Researcher: How does a binder grip a site made largely of loops, where acidic side chains and exposed backbone lie among scattered hydrophobic groups? The target is a DUF1540 domain-containing protein from Eubacteriales, and the binder is an 89-residue helical minibinder.

Target sequence: MCNMSSWNSGCGCGCGGTSFRPTTMTARVLEVQCCSLLVCDCDTCQQVQVNTDDACCYRVGDCLCIHYNGAMTNSLPPQISATCIHRR

Starting binder: SRVMRVIRMVKRLLRRMIREGINYANYVMGFVNRIEEMVRRGEYREAYELSERMQGRMEANLRQQFTEERRRMVHMLFREIERMYREHQ

Structure prediction before any mutation:
């Protein structure tokens, strides 16, 4: 839902008041889907699918910092579930 | 060099795992290829910094999708990257 424009203020909002960040990924958006983003991970040059309720708030080419719990699915492309995303 | 021998060993492992259908090995291969590029260019600090970020990022998946032996092979690479970096400071 891109109409939640205030969520671009970054990680931590709505996270219970702590900045626990088990891992991060810097990535560029390749494709915007209904509830996910296909991104290119800058560290590995691999495509990753990022599950997020805020997918429609981003555009192809955006550079993102994506927080997640470090777990990836065993799929092609691998999937992660974002806990927080902010635009770079 | 010692780090390049470990890179080759890890790549052989990952290729085998990809043939077995362990798709996370493709993601790990992406990391190893980036490290190889940096090492060949003498970018030892950059390789070490990437290795440290990826070690934390991959830990949950290595525990879930790699056997203990396979995890040890990947961890050997992390250690060799650190050793290389410290030797070139």
């Amino acid at each position: 839902m891109c109409n939640m424009s205030s969520w671009n203020s970054g990680c931590g909002c709505g996270c219970g008041g702590t900045s626990f960040r088990p891992t991060t990924m810097t990535a560029r958006v390749l494709e915007v889907q209904c509830c996910s983003l296909l991104v290119c991970d800058c560290d590995t040059c691999q495509q990753v699918q990022v599950n997020t309720d805020d997918a429609c708030c981003y555009r192809v080419g955006d550079c993102l910092c994506i927080h997640y719990n470090g777990a990836m699915t065993n799929s092609l492309p691998p999937q992660i579930s974002a806990t927080c995303i902010h635009r770079r | 060099s010692r780090v390049m021998r470990v890179i080759r060993m890890v790549k052989r492992l990952l290729r085998r795992m990809i043939r077995e259908g362990i798709n996370y090995a493709n993601y790990v291969m992406g990391f190893v290829n980036r490290i190889e590029e940096m090492v060949r260019r003498g970018e030892y600090r950059e390789a070490y910094e990437l290795s440290e970020r990826m070690q934390g990022r991959m830990e949950a998946n290595l525990r879930q999708q790699f056997t203990e032996e396979r995890r040890r092979m990947v961890h050997m690479l992390f250690r060799e990257i650190e050793r290389m970096y410290r030797e070139h400071q």

Modeller: The structures and binding effects are all model predictions, so experiments might show something different. Each candidate makes one change to the template, meaning the best binder so far, and is compared with it.

Researcher: Suppose I claim that R57E and the starting template bind about equally. True or false?

Modeller: False, the candidate is predicted to bind far worse. On binder helix 3, R57 forms salt bridges with target D41 and D43, hydrogen-bonds to the T24 backbone and lies against T23, M25 and Y68. With glutamate, no reliable bound arrangement emerges. Repulsion from the aspartates is a plausible cause.

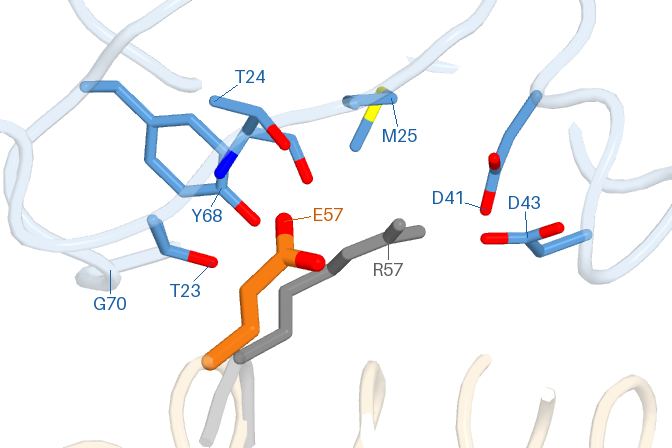
R57E overlaid on the template's pose, with the old side chain gray, the new one orange and target residues, including D41 and D43, blue. These views use one predicted model apiece and draw its polar contacts as dashes; the text counts only contacts that most of the models share.

Researcher: Would R41S count as an affinity-maturing change?

Modeller: No, predicted affinity stays flat. Neither arginine nor serine at this helix 2 position keeps a lasting contact with the target, and the template retains R41.

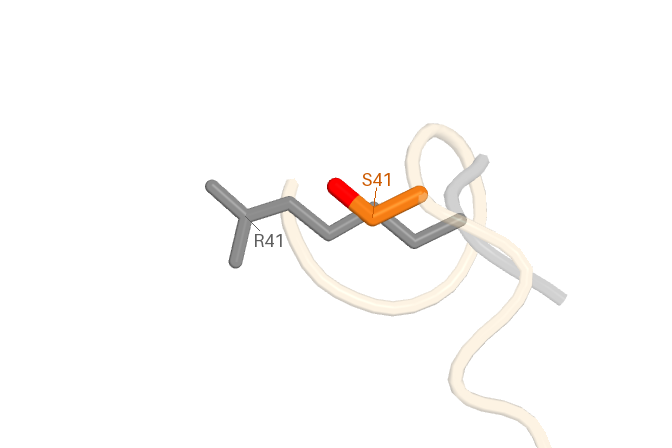
R41S on the binder, with no target residue near enough to show.

Researcher: Is R57N expected to enhance or reduce affinity?

Modeller: It is expected to do neither. Asparagine gives up the salt bridges but still meets target T23 and the T24 backbone, while binder N61 gains a hydrogen bond to the target's G70 backbone. R57 stays, though its charge appears dispensable.

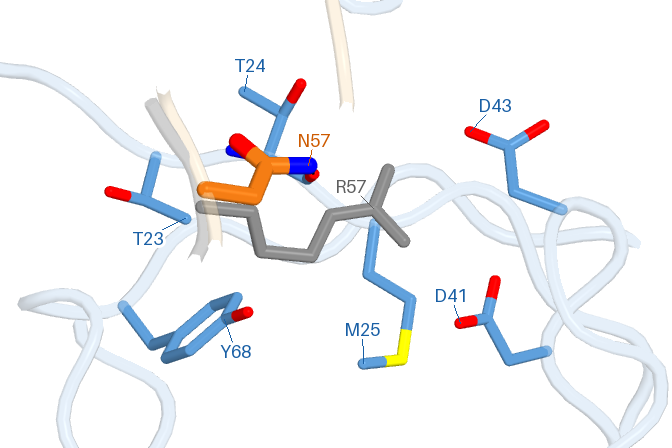
R57N beside target T23, T24, D41 and D43.

Researcher: Does binding get worse or better with N23H?

Modeller: Better, according to the prediction, so H23 enters the template. This helix 2 residue keeps its backbone hydrogen bond to target N74 and loses the side-chain one, but now rests against S75 as well as N74 and L76. Binder N26 also reaches target L76. The ring may cover this loop more fully than the amide.

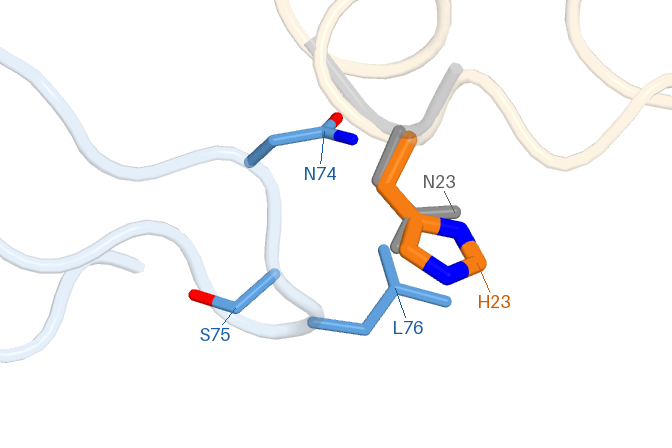
N23H beside target N74, S75 and L76.

Researcher: Does H23E strengthen or weaken the complex?

Modeller: It weakens the modelled complex, and H23 stays. Glutamate keeps the same backbone bond and the same target neighbours, N74, S75 and L76, so the contacts don't explain the loss. Partly burying a carboxylate, which prefers water, may be costly.

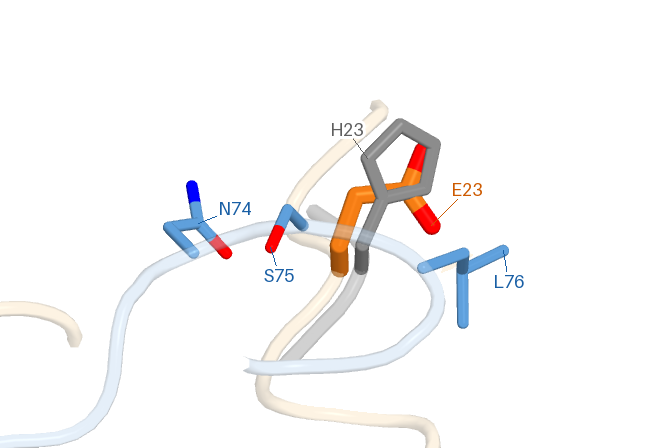
H23E with the target loop from N74 to L76.

Researcher: Is R34I worse at binding than the template?

Modeller: Yes, it is predicted to be far worse. From helix 2, R34 hydrogen-bonds to the backbone of target C42 and D43 and leans on D43 and T44. The isoleucine candidate cannot be placed with confidence, perhaps because a hydrocarbon side chain has no donors for backbone carbonyls.

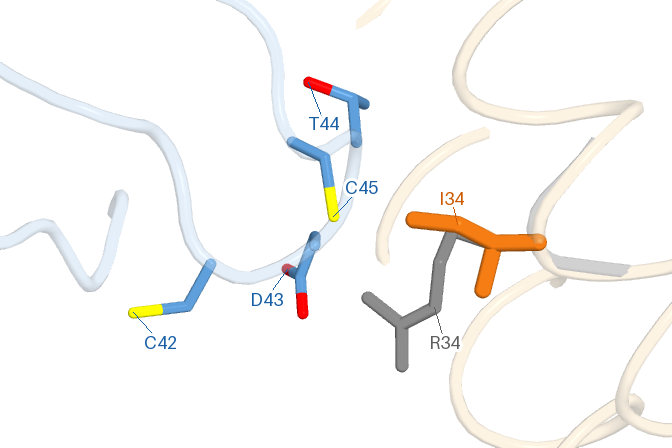
R34I overlaid on the template's pose, near target C42, D43 and T44.

Researcher: Y27N and the template bind about equally: true or false?

Modeller: False, computed binding is worse. Y27, on helix 2, hydrogen-bonds to target D41 and nestles among T44, Q46, V48 and M72. Asparagine retains only M72. Despite some new contacts elsewhere, binder Y24 also loses its backbone bond to target N74. The small amide probably leaves this space underfilled.

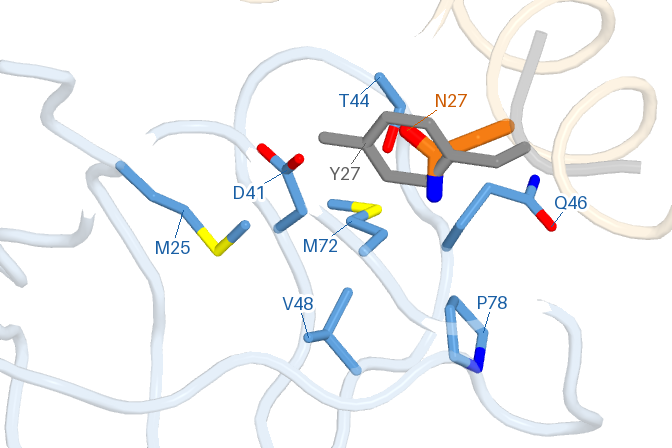
Y27N among target D41, T44, Q46, V48 and M72.

Researcher: Would Q65F mature affinity?

Modeller: Yes, predicted affinity rises, and F65 is carried forward. This helix 3 position loses a hydrogen bond to the target's M72 backbone and stays against N74. No new partner accounts for the gain, though a rigid, flat ring may fit against N74 better than flexible glutamine.

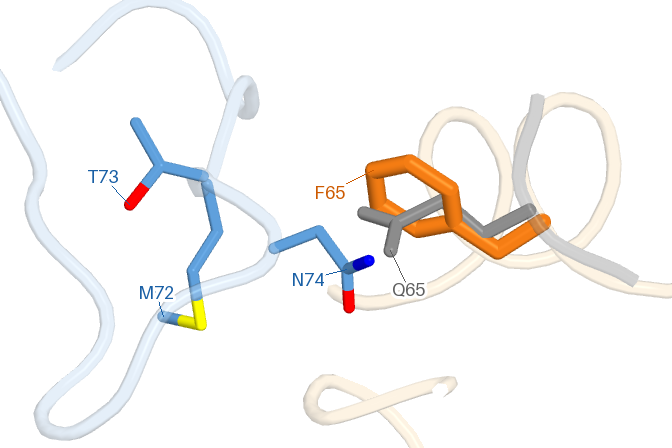
Q65F next to target M72, T73 and N74.

Researcher: Should I expect N26Y to enhance affinity or reduce it?

Modeller: Expect a reduction. Tyrosine keeps this helix 2 position's contact with target L76 and adds Q46, through both packing and a backbone hydrogen bond. Binder N61 also reaches target A71. These added contacts leave the decline unexplained, and N26 stays.

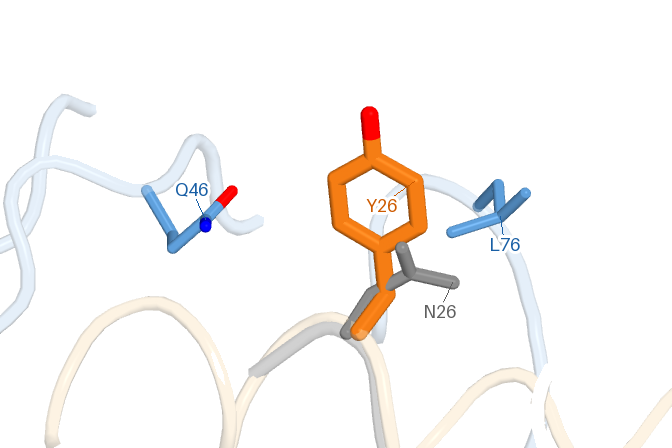
N26Y with target Q46 and L76.

Researcher: With G21Q, is binding worse or better?

Modeller: Most likely better, by the prediction, and Q21 joins the template. Glycine in this binder loop only grazes target N74, whereas glutamine bonds to it through its own backbone. Binder Y27 gains target V48 and P78, and binder F31 gains D43, although binder M54 and N61 lose some packing. Replacing flexible glycine may steady the loop.

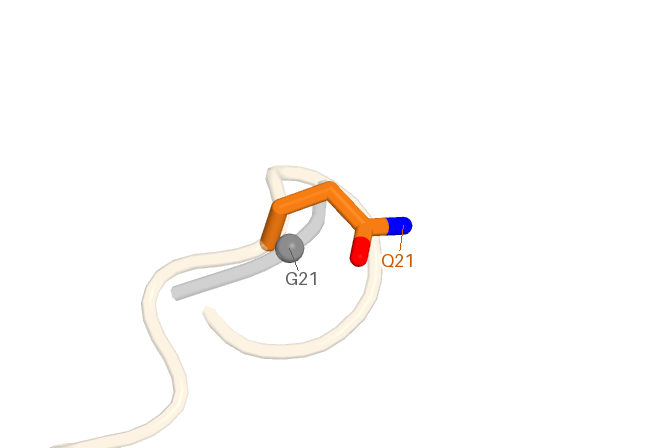
G21Q on the binder, with no target residue close enough to draw.

Researcher: Is the complex stronger or weaker with G56R?

Modeller: Much weaker, as modelled. G56, on helix 3, skims target R21 and T23, and arginine merely brushes T23. Binder Q21 loses its bond to target N74, and binder N61 its bond to G70, despite some added packing nearby. A bulky positive group near target R21 may shift the binder.

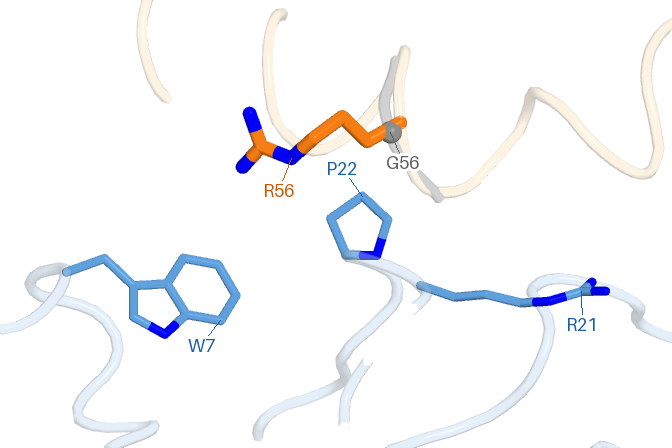
G56R near target W7, R21 and P22.

Researcher: Does F31W bind worse than the template?

Modeller: Yes, the prediction is worse. F31, on helix 2, sits against target D43 and T44, which tryptophan hardly touches. Binder M54 picks up those contacts, but the bond from binder Q21 to target N74 goes, as does binder Y27's contact with P78. The larger ring seems to fit poorly.

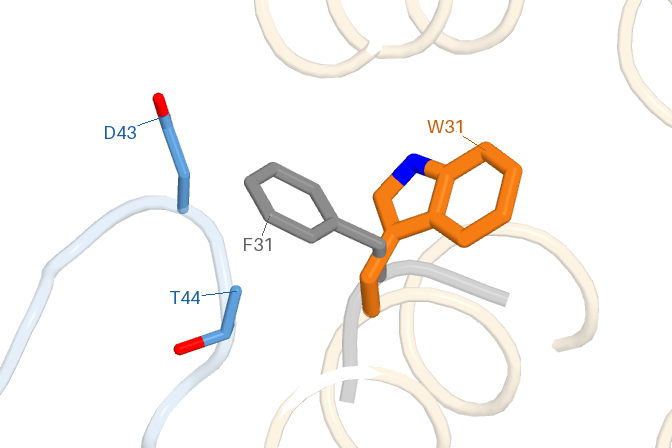
F31W beside target D43 and T44.

Researcher: True or false: Q21T binds about as well as the template?

Modeller: True, they are predicted to be about equal. Threonine makes the same backbone hydrogen bond to target N74, which suggests that glutamine's amide is unnecessary. Q21 stays.

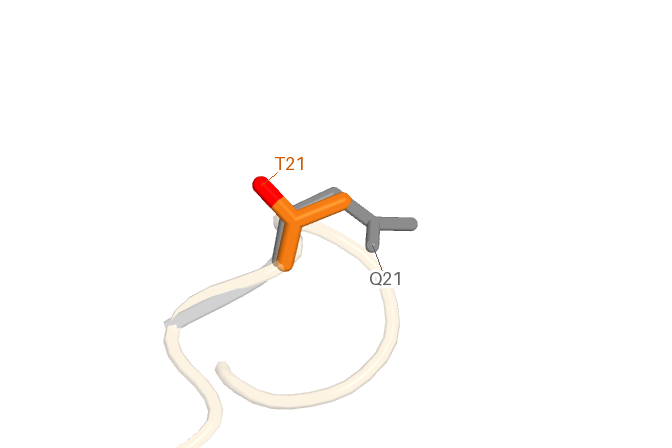
Q21T on the binder, with no target residue within drawing range.

Researcher: Is R57Q an affinity-maturing change?

Modeller: No, computed affinity is level. Glutamine trades the salt bridges with target D41 and D43 for hydrogen bonds to Y68 and the G70 backbone, plus contact with M72. Another neutral residue is tolerated, and the template is unchanged.

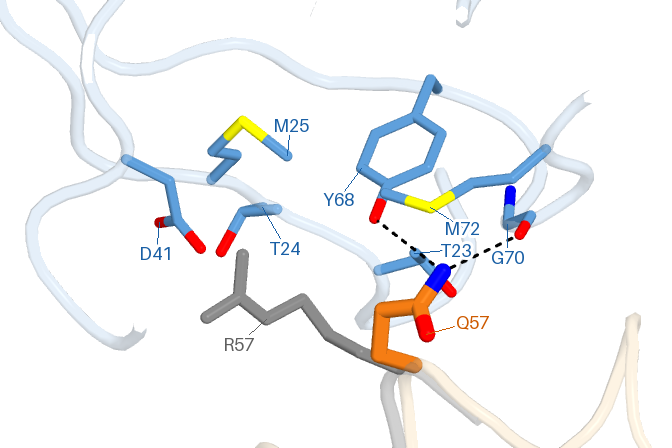
R57Q among target D41, Y68, G70 and M72.

Researcher: Is Y27K expected to be enhancing or reducing?

Modeller: It is expected to reduce affinity sharply. Lysine forms a salt bridge with target D41 and still meets T44, Q46 and M72, but loses V48 and P78. Binder F31 loses its packing, and binder Y24 its backbone bond. As with asparagine, the missing ring probably matters, and a charge pair cannot make up for it.

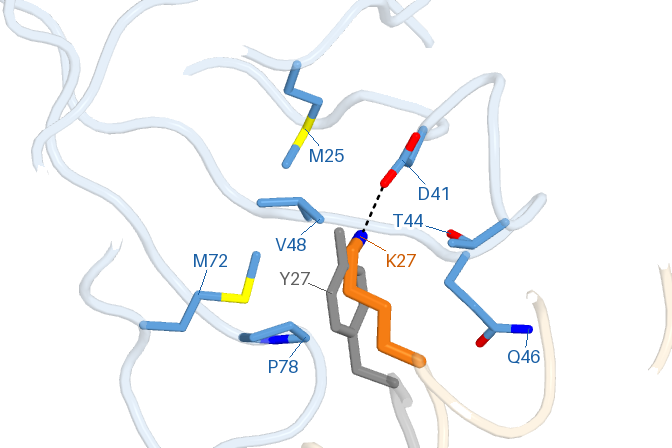
Y27K among target D41, V48, M72 and P78.

Researcher: Does R34Y make binding worse or better?

Modeller: Far worse, the prediction says. Arginine's bonds to the target backbone at C42 and D43 have no clear replacement, since the candidate finds no dependable pose. Taken with isoleucine, this suggests a need for arginine's reach and hydrogen-bond donors.

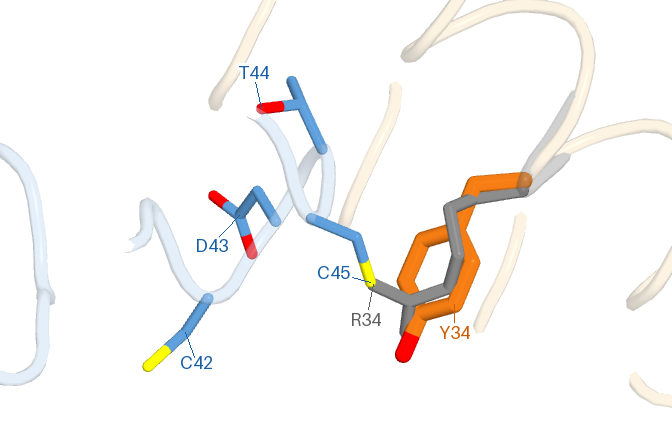
R34Y overlaid on the template's pose, beside target C42 through C45.

Researcher: Does R57A strengthen the complex or weaken it?

Modeller: Neither, as modelled, so R57 remains. Alanine drops the salt bridges and only brushes target Y68 and G70. The replacement bonds made by asparagine and glutamine therefore look optional too. Of the residues tried here, only negatively charged glutamate is penalized.

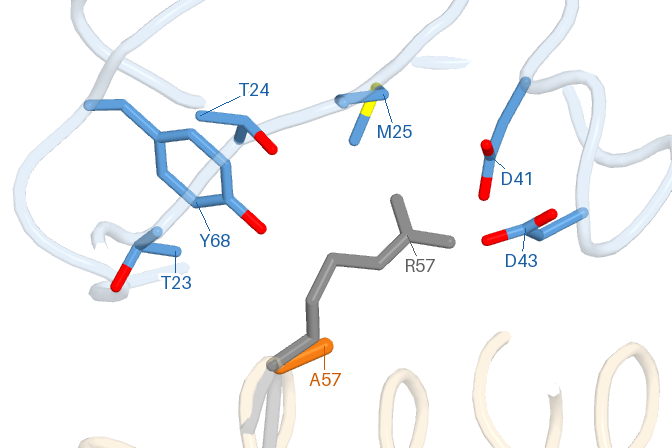
R57A near target T23, D41, D43 and Y68.

Researcher: Is I22T a worse binder than the template?

Modeller: No, it is predicted to be equivalent. Isoleucine and threonine in this binder loop both make only glancing contact with target N74, so polarity here seems to matter little. I22 stays.

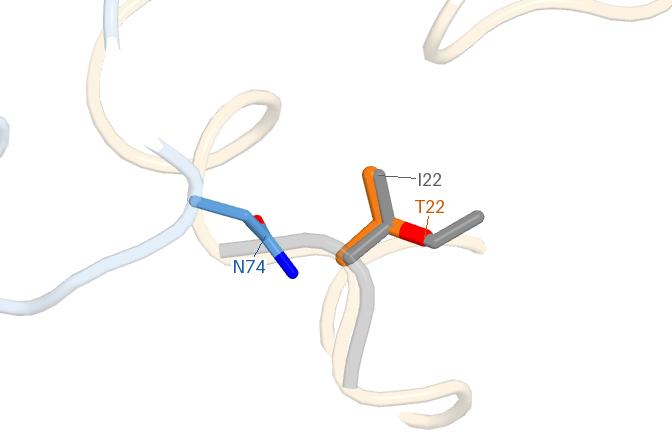
I22T near target N74.

Researcher: Q21H and the template bind about equally. Is that true?

Modeller: True, in the prediction, and Q21 is kept. Histidine preserves the backbone bond to target N74. Three dissimilar side chains performing alike suggests that the benefit comes from replacing glycine.

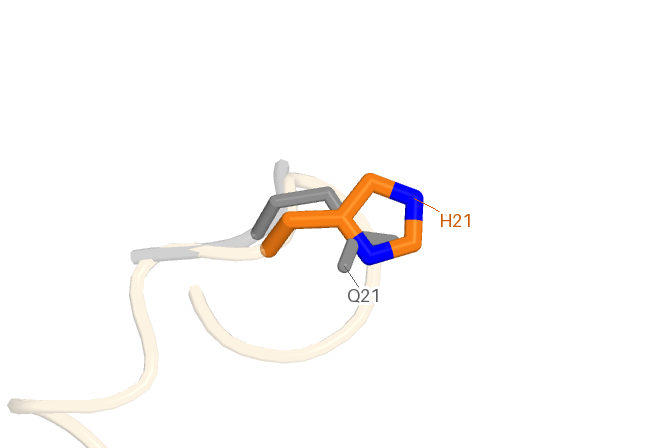
Q21H on the binder, with no target residue near enough to appear.

Researcher: Which design ranks best overall?

Modeller: The one carrying G21Q, N23H and Q65F. It is predicted to bind far better than the start, and its interface is modelled with confidence.

Its sequence is: SRVMRVIRMVKRLLRRMIREQIHYANYVMGFVNRIEEMVRRGEYREAYELSERMQGRMEANLRQFFTEERRRMVHMLFREIERMYREHQ

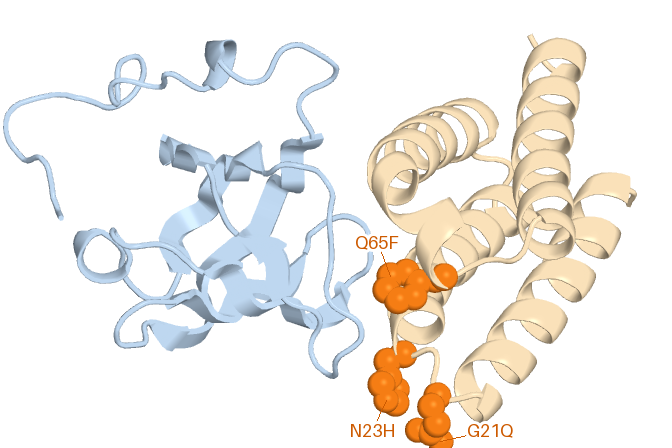
The whole final complex, with the target pale blue, the binder pale orange and side chains that differ from the start as orange spheres.

Researcher: What does this target want from a binder?

Modeller: The predictions favor a core on binder helix 2. Arginine at 34 reaches the target backbone at C42 and D43. Tyrosine at 27 bonds to target D41 while its ring fills the space by V48, M72 and P78, and phenylalanine at 31 fits against target D43 and T44. Around target N74, they favor histidine at binder position 23, phenylalanine at 65 and glutamine, threonine or histidine at 21, with the binder's backbone supplying hydrogen bonds from 21, 23 and 24.

They disfavor glutamate at binder positions 23 and 57, asparagine or lysine at 27, isoleucine or tyrosine at 34, and the bulkier residues tried at 26, 31 and 56. Positions 22 and 41 tolerate the changes tried, and 57 accepts neutral residues despite losing its salt bridges. At this site, predicted binding seems to depend more on fit and backbone hydrogen bonding than on pairing opposite charges.